# Nanobody substitutions against a RidA family protein

The target is a RidA family protein from Micrococcales.

Target sequence: MSLEFSNTPEVHAPLGTYSHVVKTPADAGLVYISGQVPVRQDGTWPKSFAEQADQVFANLAAHLAAEGLTPSDVIKVNSYIVDHEGDPGALLRARTKHFGDHLPAATGILIAGLINPEWKLEAEVIAIRR

Starting nanobody, numbered sequentially along the chain: QVQLVESGGGLVQAGGSLRLSCAASGFKSNSPNYYWYRQAPGKEREWVAAIITALRETRYADSVKGRFTISRDNAKNTVYLQMNSLKPEDTAVYYCNVLGRTSSGKFGDYWGQGTQVTVSA

A model of the two together, with the target as the first chain:
Amino acid sequence: MSLEFSNTPEVHAPLGTYSHVVKTPADAGLVYISGQVPVRQDGTWPKSFAEQADQVFANLAAHLAAEGLTPSDVIKVNSYIVDHEGDPGALLRARTKHFGDHLPAATGILIAGLINPEWKLEAEVIAIRR
Amino acid sequence: QVQLVESGGGLVQAGGSLRLSCAASGFKSNSPNYYWYRQAPGKEREWVAAIITALRETRYADSVKGRFTISRDNAKNTVYLQMNSLKPEDTAVYYCNVLGRTSSGKFGDYWGQGTQVTVSA
Repeated sequence: MSLEFSNTPEVHAPLGTYSHVVKTPADAGLVYISGQVPVRQDGTWPKSFAEQADQVFANLAAHLAAEGLTPSDVIKVNSYIVDHEGDPGALLRARTKHFGDHLPAATGILIAGLINPEWKLEAEVIAIRR
Repeated sequence: QVQLVESGGGLVQAGGSLRLSCAASGFKSNSPNYYWYRQAPGKEREWVAAIITALRETRYADSVKGRFTISRDNAKNTVYLQMNSLKPEDTAVYYCNVLGRTSSGKFGDYWGQGTQVTVSA
């Protein structure tokens, strides 16, 4: 049983690359992945926002793979973004690289900062197990 | 079929102006974001300007704010970069980029071939 996506015409069309509603099969299990920060396996992190975004989504993809899942199983992405003057396309480019053509429900919020002030992005996902 | 074709590059003296064009076809009109990037020899490609269509916003890198203007003519499916008060540091190959959905439904990151801009001192 596959995910179903919808955008009711009673609400404005999506303003980006997401779906307004994602519906799951009634008997699907839920998998929650903690917010990922741009930290590499060796405990270091890149400086640029674009590289940090790539690392965060690489970490998310690795967690999905470890659970026997793929990005197409993701139903919600929440992104927490520290304001930056750089490339406004970097986050979506990183997501597209790692998650492909998938359009889950999504929330993106500019925040004042993360626990480490050098980190500019944290992202969490909810996925299903069919 | 997706196509992004830049034009309008050339040689110009410092302080001059150029207008770059990007003919963008094969994309769904309701969602693509449009970007200009540039790459100087031996340097990494850098973002210059963006149209965020859904938010009706334009954004600029600090190095070009007040000098460059990005715009779009929907009737012609063309994105422009008006570059004023050009400096030698603006010398680069300029690339048009679309991050969005094609008319066939495929979502992706699409790049033009680039157009050379050279600003002489």

All structures and binding effects described here are computed predictions, and none has been measured.

## CDR3 and the helix carrying Leu92 and Arg93

The first mutant changes leucine 99 to isoleucine in CDR3 and is predicted to be harmless. Leu99 rests against target Leu92, and the equally hydrophobic Ile99 also reaches target Arg93. Binder Trp111 gains contact with Arg93 too, while binder Phe107 trades target Thr96 for Leu103. This rearrangement brings no clear advantage, so the starting design remains the baseline, the best design so far.

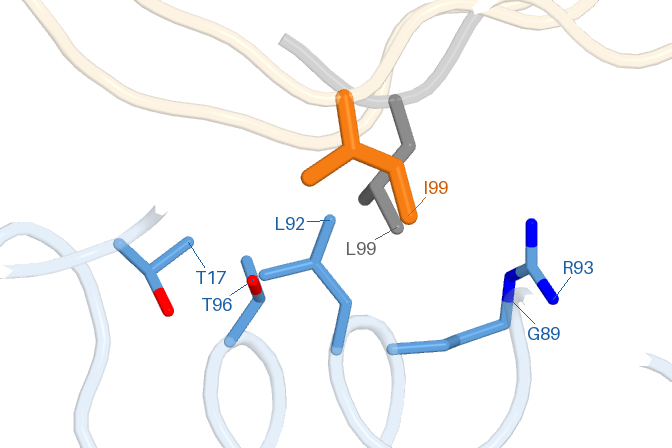
Leucine 99 to isoleucine near target Leu92 and Arg93, with the old side chain gray, the new one orange and target residues blue. Here and below, any dashes link polar atoms that lie close in one sampled model; only those that persist from model to model count as bonds in the text.

Combining proline 32 to aspartate in CDR1, alanine 54 to proline in CDR2 and leucine 99 to isoleucine leaves predicted binding about level. Position 32 has no lasting target contact in either form, position 54 stays against target Leu15, and position 99 stays against target Leu92, which binder Phe107 now leaves. The baseline is unchanged.

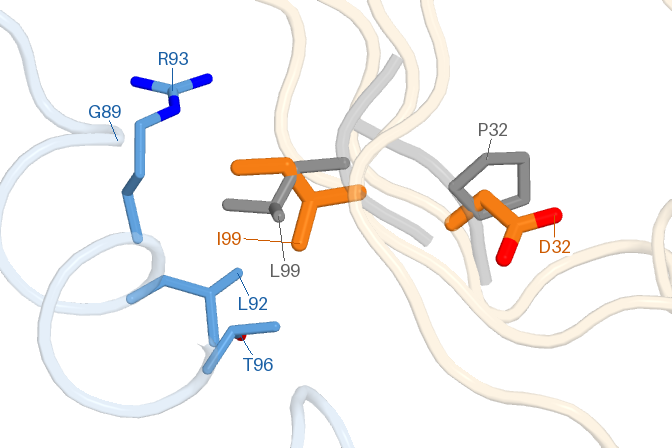
Leucine 99 to isoleucine and proline 32 to aspartate, with target Gly89, Leu92, Arg93 and Thr96.

A mutant with alanine 54 to lysine, leucine 99 to isoleucine and phenylalanine 107 to isoleucine is predicted to improve binding. Lys54 keeps the contact with target Leu15 and adds a hydrogen bond to the backbone of target Pro14, something an alanine side chain cannot do. Binder Leu55 also meets Leu15, while Ile99 and Trp111 reach target Arg93.

In CDR3, Ile107 retains target Thr17 and Asp101, exchanges Leu92 and Thr96 for Leu103, and makes a backbone hydrogen bond to Asp101. The smaller side chain may let the two loops fit together more closely. Since Ile99 alone makes little difference, position 54 or 107 probably contributes, but neither is isolated. All three substitutions enter the baseline.

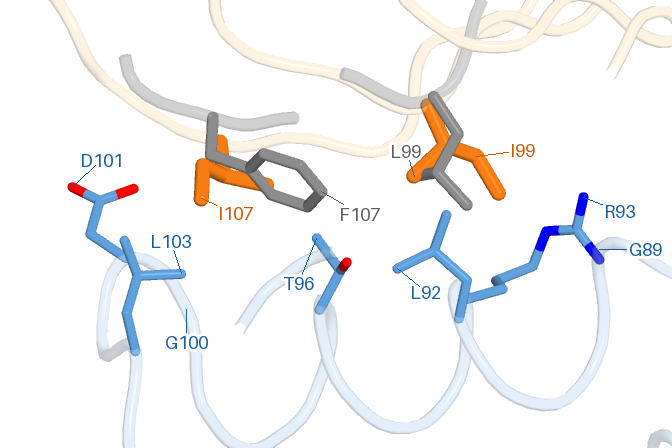
Phenylalanine 107 to isoleucine and leucine 99 to isoleucine, with target Leu92, Arg93, Asp101 and Leu103.

Changing isoleucine 99 to aspartate, lysine 106 to glutamine and glycine 108 to proline, all in CDR3, gives a large predicted loss. In the baseline, these residues respectively lie against target Leu92 and Arg93, contact Asp101 and graze Thr96. The mutant cannot be placed reliably on the target. A carboxylate beside Leu92 could be costly, as could a proline restricting the loop, and none of the substitutions is kept.

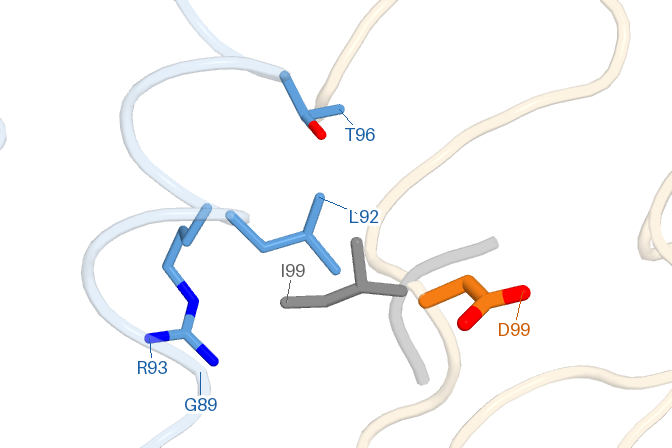
Isoleucine 99 to aspartate, laid onto the baseline pose beside target Leu92 and Arg93.

## Around target Pro88 and Gly89

Substituting isoleucine 52 to methionine in CDR2 is neutral in the prediction. Both hydrophobic side chains cover target Pro88, suggesting some tolerance of shape here. Elsewhere, binder Arg59 gains a hydrogen bond to the backbone of target His84, binder Glu44 is no longer near the like charge of target Glu51, and binder Trp111 loses target Arg93. The baseline keeps isoleucine.

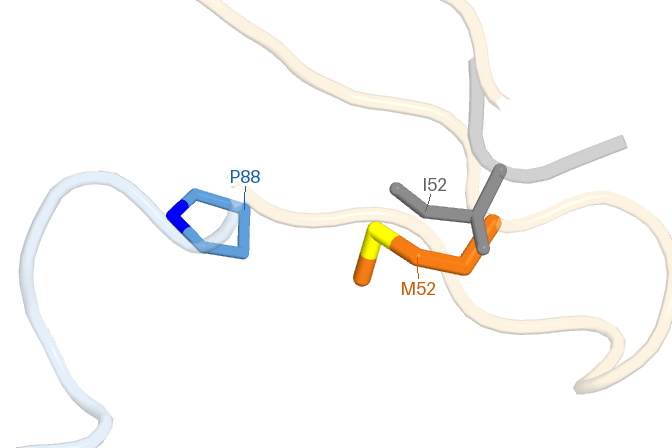
Isoleucine 52 to methionine beside target Pro88.

Tyrosine 35 to leucine in CDR1, together with lysine 106 to arginine, comes out ahead in the prediction. Tyr35 presses against target Pro88 and Gly89, whereas the smaller Leu35 only brushes these and Asp87. Arg106 keeps lysine's contact with target Asp101 and adds a salt bridge, and binder Asn33 now meets target Leu92. Relief of crowding and better charge pairing are both plausible, and this mutant cannot separate them. Both substitutions are carried forward.

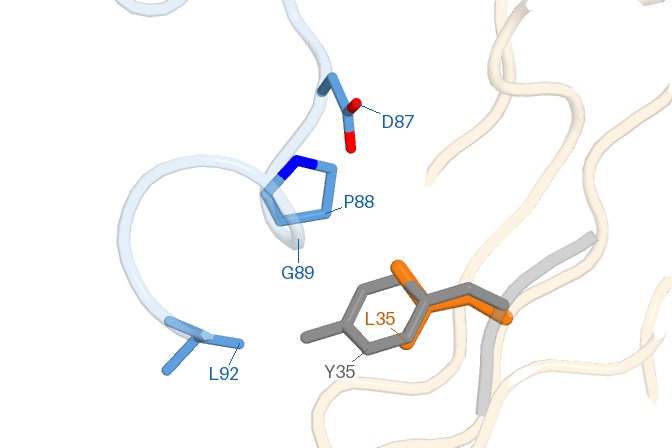
Tyrosine 35 to leucine, with target Asp87, Pro88, Gly89 and Leu92.

## CDR3 and the target loop at Asp101

Together, asparagine 33 to threonine, isoleucine 107 to glycine and glycine 108 to aspartate are predicted to impair binding severely. No dependable pose emerges to compare with the baseline, where Asn33 contacts target Leu92, Ile107 contacts Thr17 and Asp101, and Gly108 skims Thr96. Glycine removes the side chain used for packing at 107, and aspartate may bring negative charge too near target Asp101. Either could contribute, and the baseline stands.

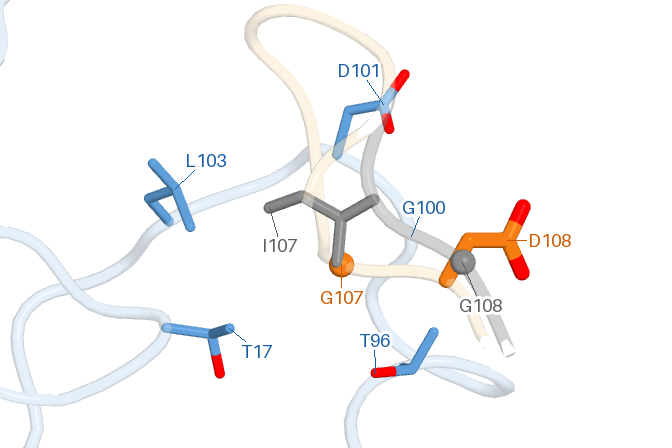
Isoleucine 107 to glycine and glycine 108 to aspartate, laid onto the baseline pose with target Thr17, Thr96 and Asp101.

Arginine 101 to proline in the binder's CDR3 is predicted to be helpful. The arginine has only a glancing contact with target Leu103, and the proline has no persistent partner, so contacts do not explain the gain. Proline may steady the loop in a suitable shape. It joins the baseline.

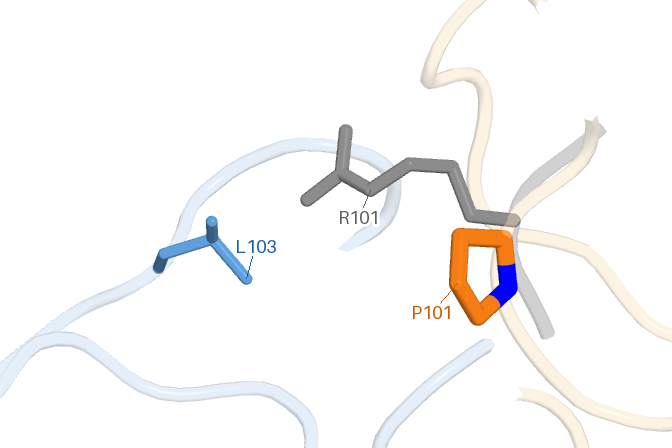
Binder arginine 101 to proline, with target Leu103.

Pairing asparagine 97 to serine with arginine 106 to glycine puts the mutant far behind in the prediction. In the baseline CDR3, Asn97 hydrogen-bonds to target Arg93 and Arg106 pairs with target Asp101, while the mutant has no trustworthy placement. Serine may be too short for the hydrogen bond, and glycine removes a charge while loosening the backbone. Their effects cannot be separated, and neither is retained.

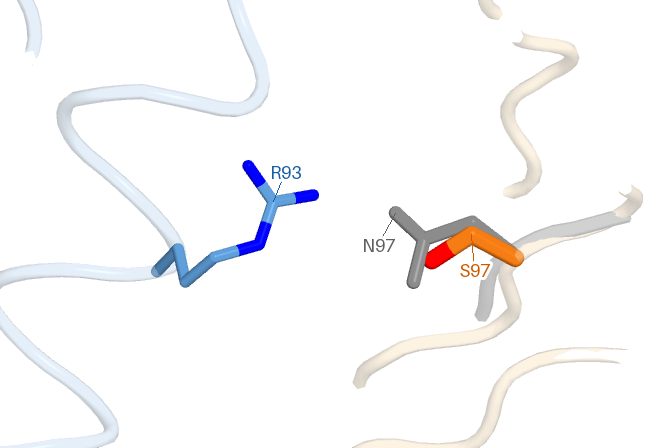
Asparagine 97 to serine, laid onto the baseline pose beside target Arg93.

Glycine 105 to proline, also in CDR3, is predicted to be very harmful. Either residue makes only marginal contact with target Asp101, but other contacts disappear: binder Asn33 leaves target Leu92, Ile99 leaves target Gly89, and Arg106 loses its salt bridge. These scattered effects suggest that the loop needs a backbone shape open to glycine and closed to proline. Gly105 stays.

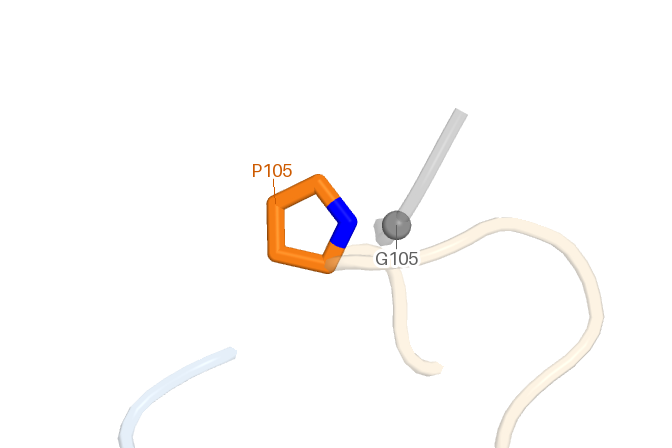
Glycine 105 to proline, with no target residue close enough to draw.

Returning arginine 106 to lysine has little effect on predicted binding. The salt bridge with target Asp101 fades to a slight touch, and binder Ile107 exchanges target Leu103 for Thr96. The bridge therefore seems dispensable here, and its loss alone is unlikely to explain the Pro105 result. This also hints that Leu35 contributes to the earlier paired gain, although the background now includes Pro101. The baseline retains arginine.

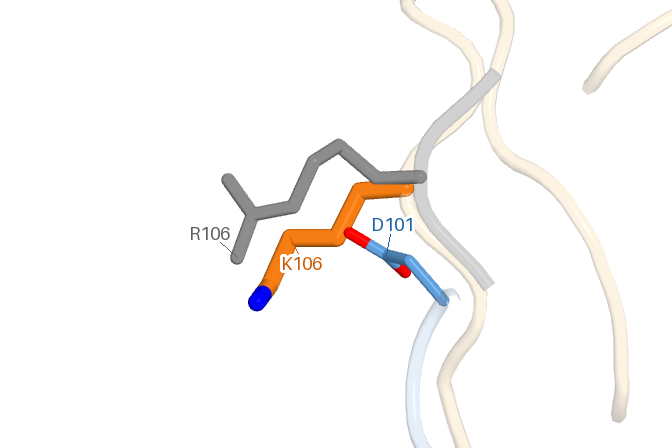
Arginine 106 to lysine beside target Asp101.

## The helix face and the surrounding binder loops

The combination of asparagine 33 to aspartate, isoleucine 99 to leucine and threonine 102 to aspartate brings a large predicted loss. Position 33 loses target Leu92, Leu99 keeps target Gly89 and Leu92 but loses Arg93, and position 102 has no stable contact either way. Binder Ile107 stops packing against target Asp101 and Leu103, and binder Asp62 approaches the like charge of target Glu85. Because leucine and isoleucine at 99 perform alike earlier, the aspartates are the likelier cause. The baseline holds.

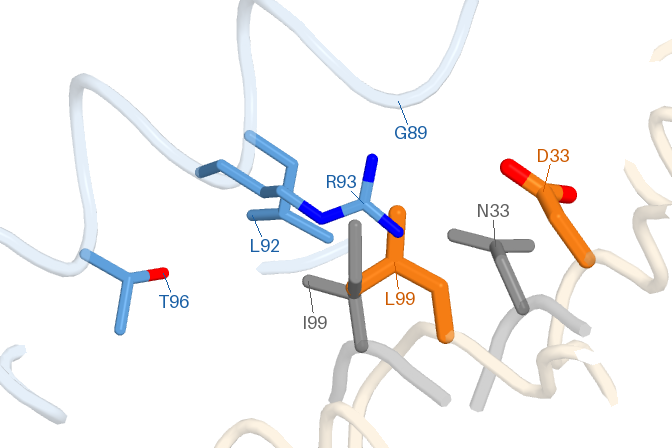
Isoleucine 99 to leucine and asparagine 33 to aspartate, with target Gly89, Leu92 and Arg93.

Aspartate 109 to glutamate in CDR3 is predicted to impair binding greatly. Asp109 lies against target Arg93 and forms a salt bridge with it, whereas the mutant yields no reliable complex. Glutamate preserves the charge but adds a methylene group, so this site appears to depend on reach and geometry. Aspartate is kept.

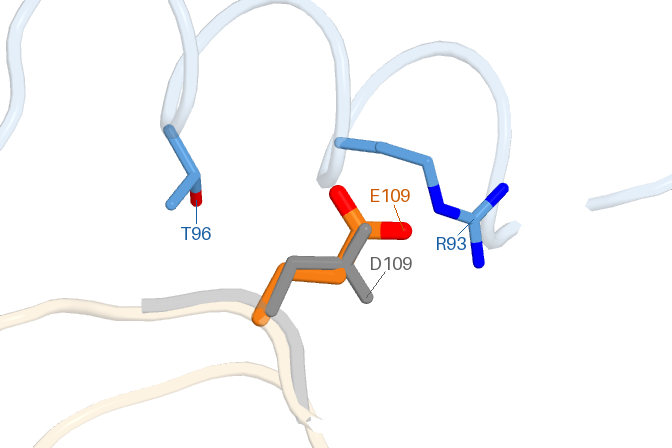
Aspartate 109 to glutamate, laid onto the baseline pose with target Arg93 and Thr96.

With isoleucine 99 to tyrosine and isoleucine 107 to valine, the mutant comes out far behind in the prediction. Ile99 normally fits against target Gly89, Leu92 and Arg93, and Ile107 against Thr17, Asp101 and Leu103. The new pose is too uncertain to read. Tyrosine may crowd the helix, or valine may fall short of the target loops. Both isoleucines remain.

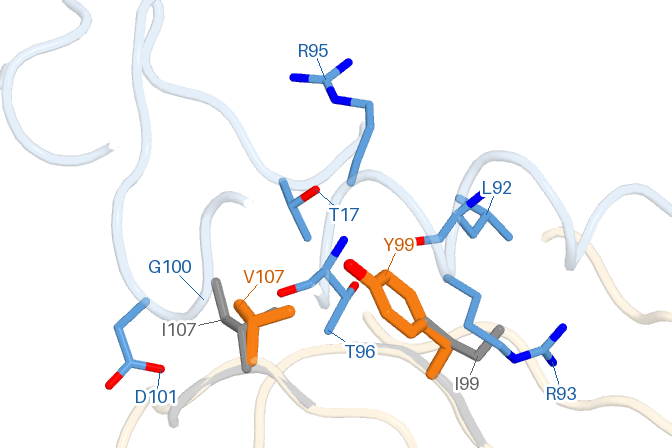
Isoleucine 99 to tyrosine and isoleucine 107 to valine, laid onto the baseline pose with target Thr17, Leu92, Arg93 and Asp101.

Proline 32 to aspartate in CDR1, with threonine 53 to valine and glutamate 57 to isoleucine in CDR2, is predicted to be harmless. None of these positions holds a steady target contact before or after, which may explain their tolerance. Binder Ala50 picks up target Pro88, and Lys54 regains a hydrogen bond to the target Pro14 backbone that the current baseline lacks. The substitutions are not adopted.

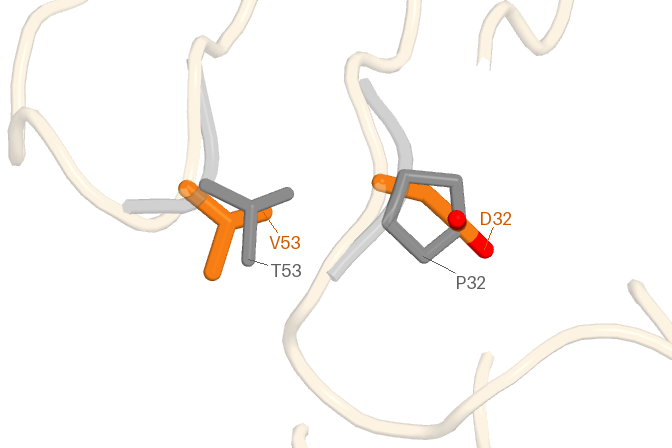
Proline 32 to aspartate and threonine 53 to valine, with no target residue near enough to show.

## The whole interface

The best design carries tyrosine 35 to leucine, alanine 54 to lysine, leucine 99 to isoleucine, arginine 101 to proline, lysine 106 to arginine and phenylalanine 107 to isoleucine. It comes out far ahead of the start in the prediction, with moderate confidence in its modelled interface.

Final sequence: QVQLVESGGGLVQAGGSLRLSCAASGFKSNSPNYLWYRQAPGKEREWVAAIITKLRETRYADSVKGRFTISRDNAKNTVYLQMNSLKPEDTAVYYCNVIGPTSSGRIGDYWGQGTQVTVSA

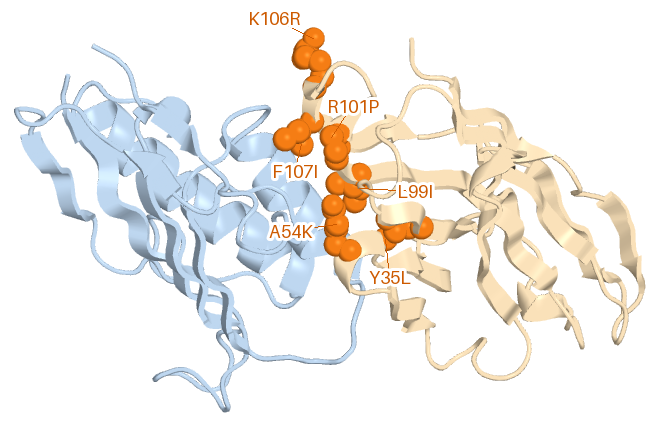
The final complex, with the target pale blue, the binder pale orange and side chains that differ from the start as orange spheres.

The predictions favor a binder that surrounds target Arg93, with hydrogen bonds from Tyr37 and Asn97, packing from Trp111 and a short acidic side chain at 109. Framework Tyr37 and Trp47 cover the target stretch from Gly86 to Pro88, though neither is varied. Medium-sized hydrophobic residues suit the helix: isoleucine or leucine at 99 against target Leu92, and isoleucine or methionine at 52 against target Pro88.

Toward the target loops, the favored design places Lys54 on Leu15 and Ile107 on Thr17, Asp101 and Leu103. These choices, like Leu35, draw their support from combined substitutions. Within CDR3, the predictions favor proline at 101 and glycine at 105, and accept arginine or lysine at 106.

The clearest things to avoid are proline at 105 and glutamate at 109. With less certainty about the individual culprits, the predictions also disfavor combinations that put aspartate or tyrosine at 99, shrink 97, 106 or 107, replace Asn33 or Gly108, or add an acid at 102.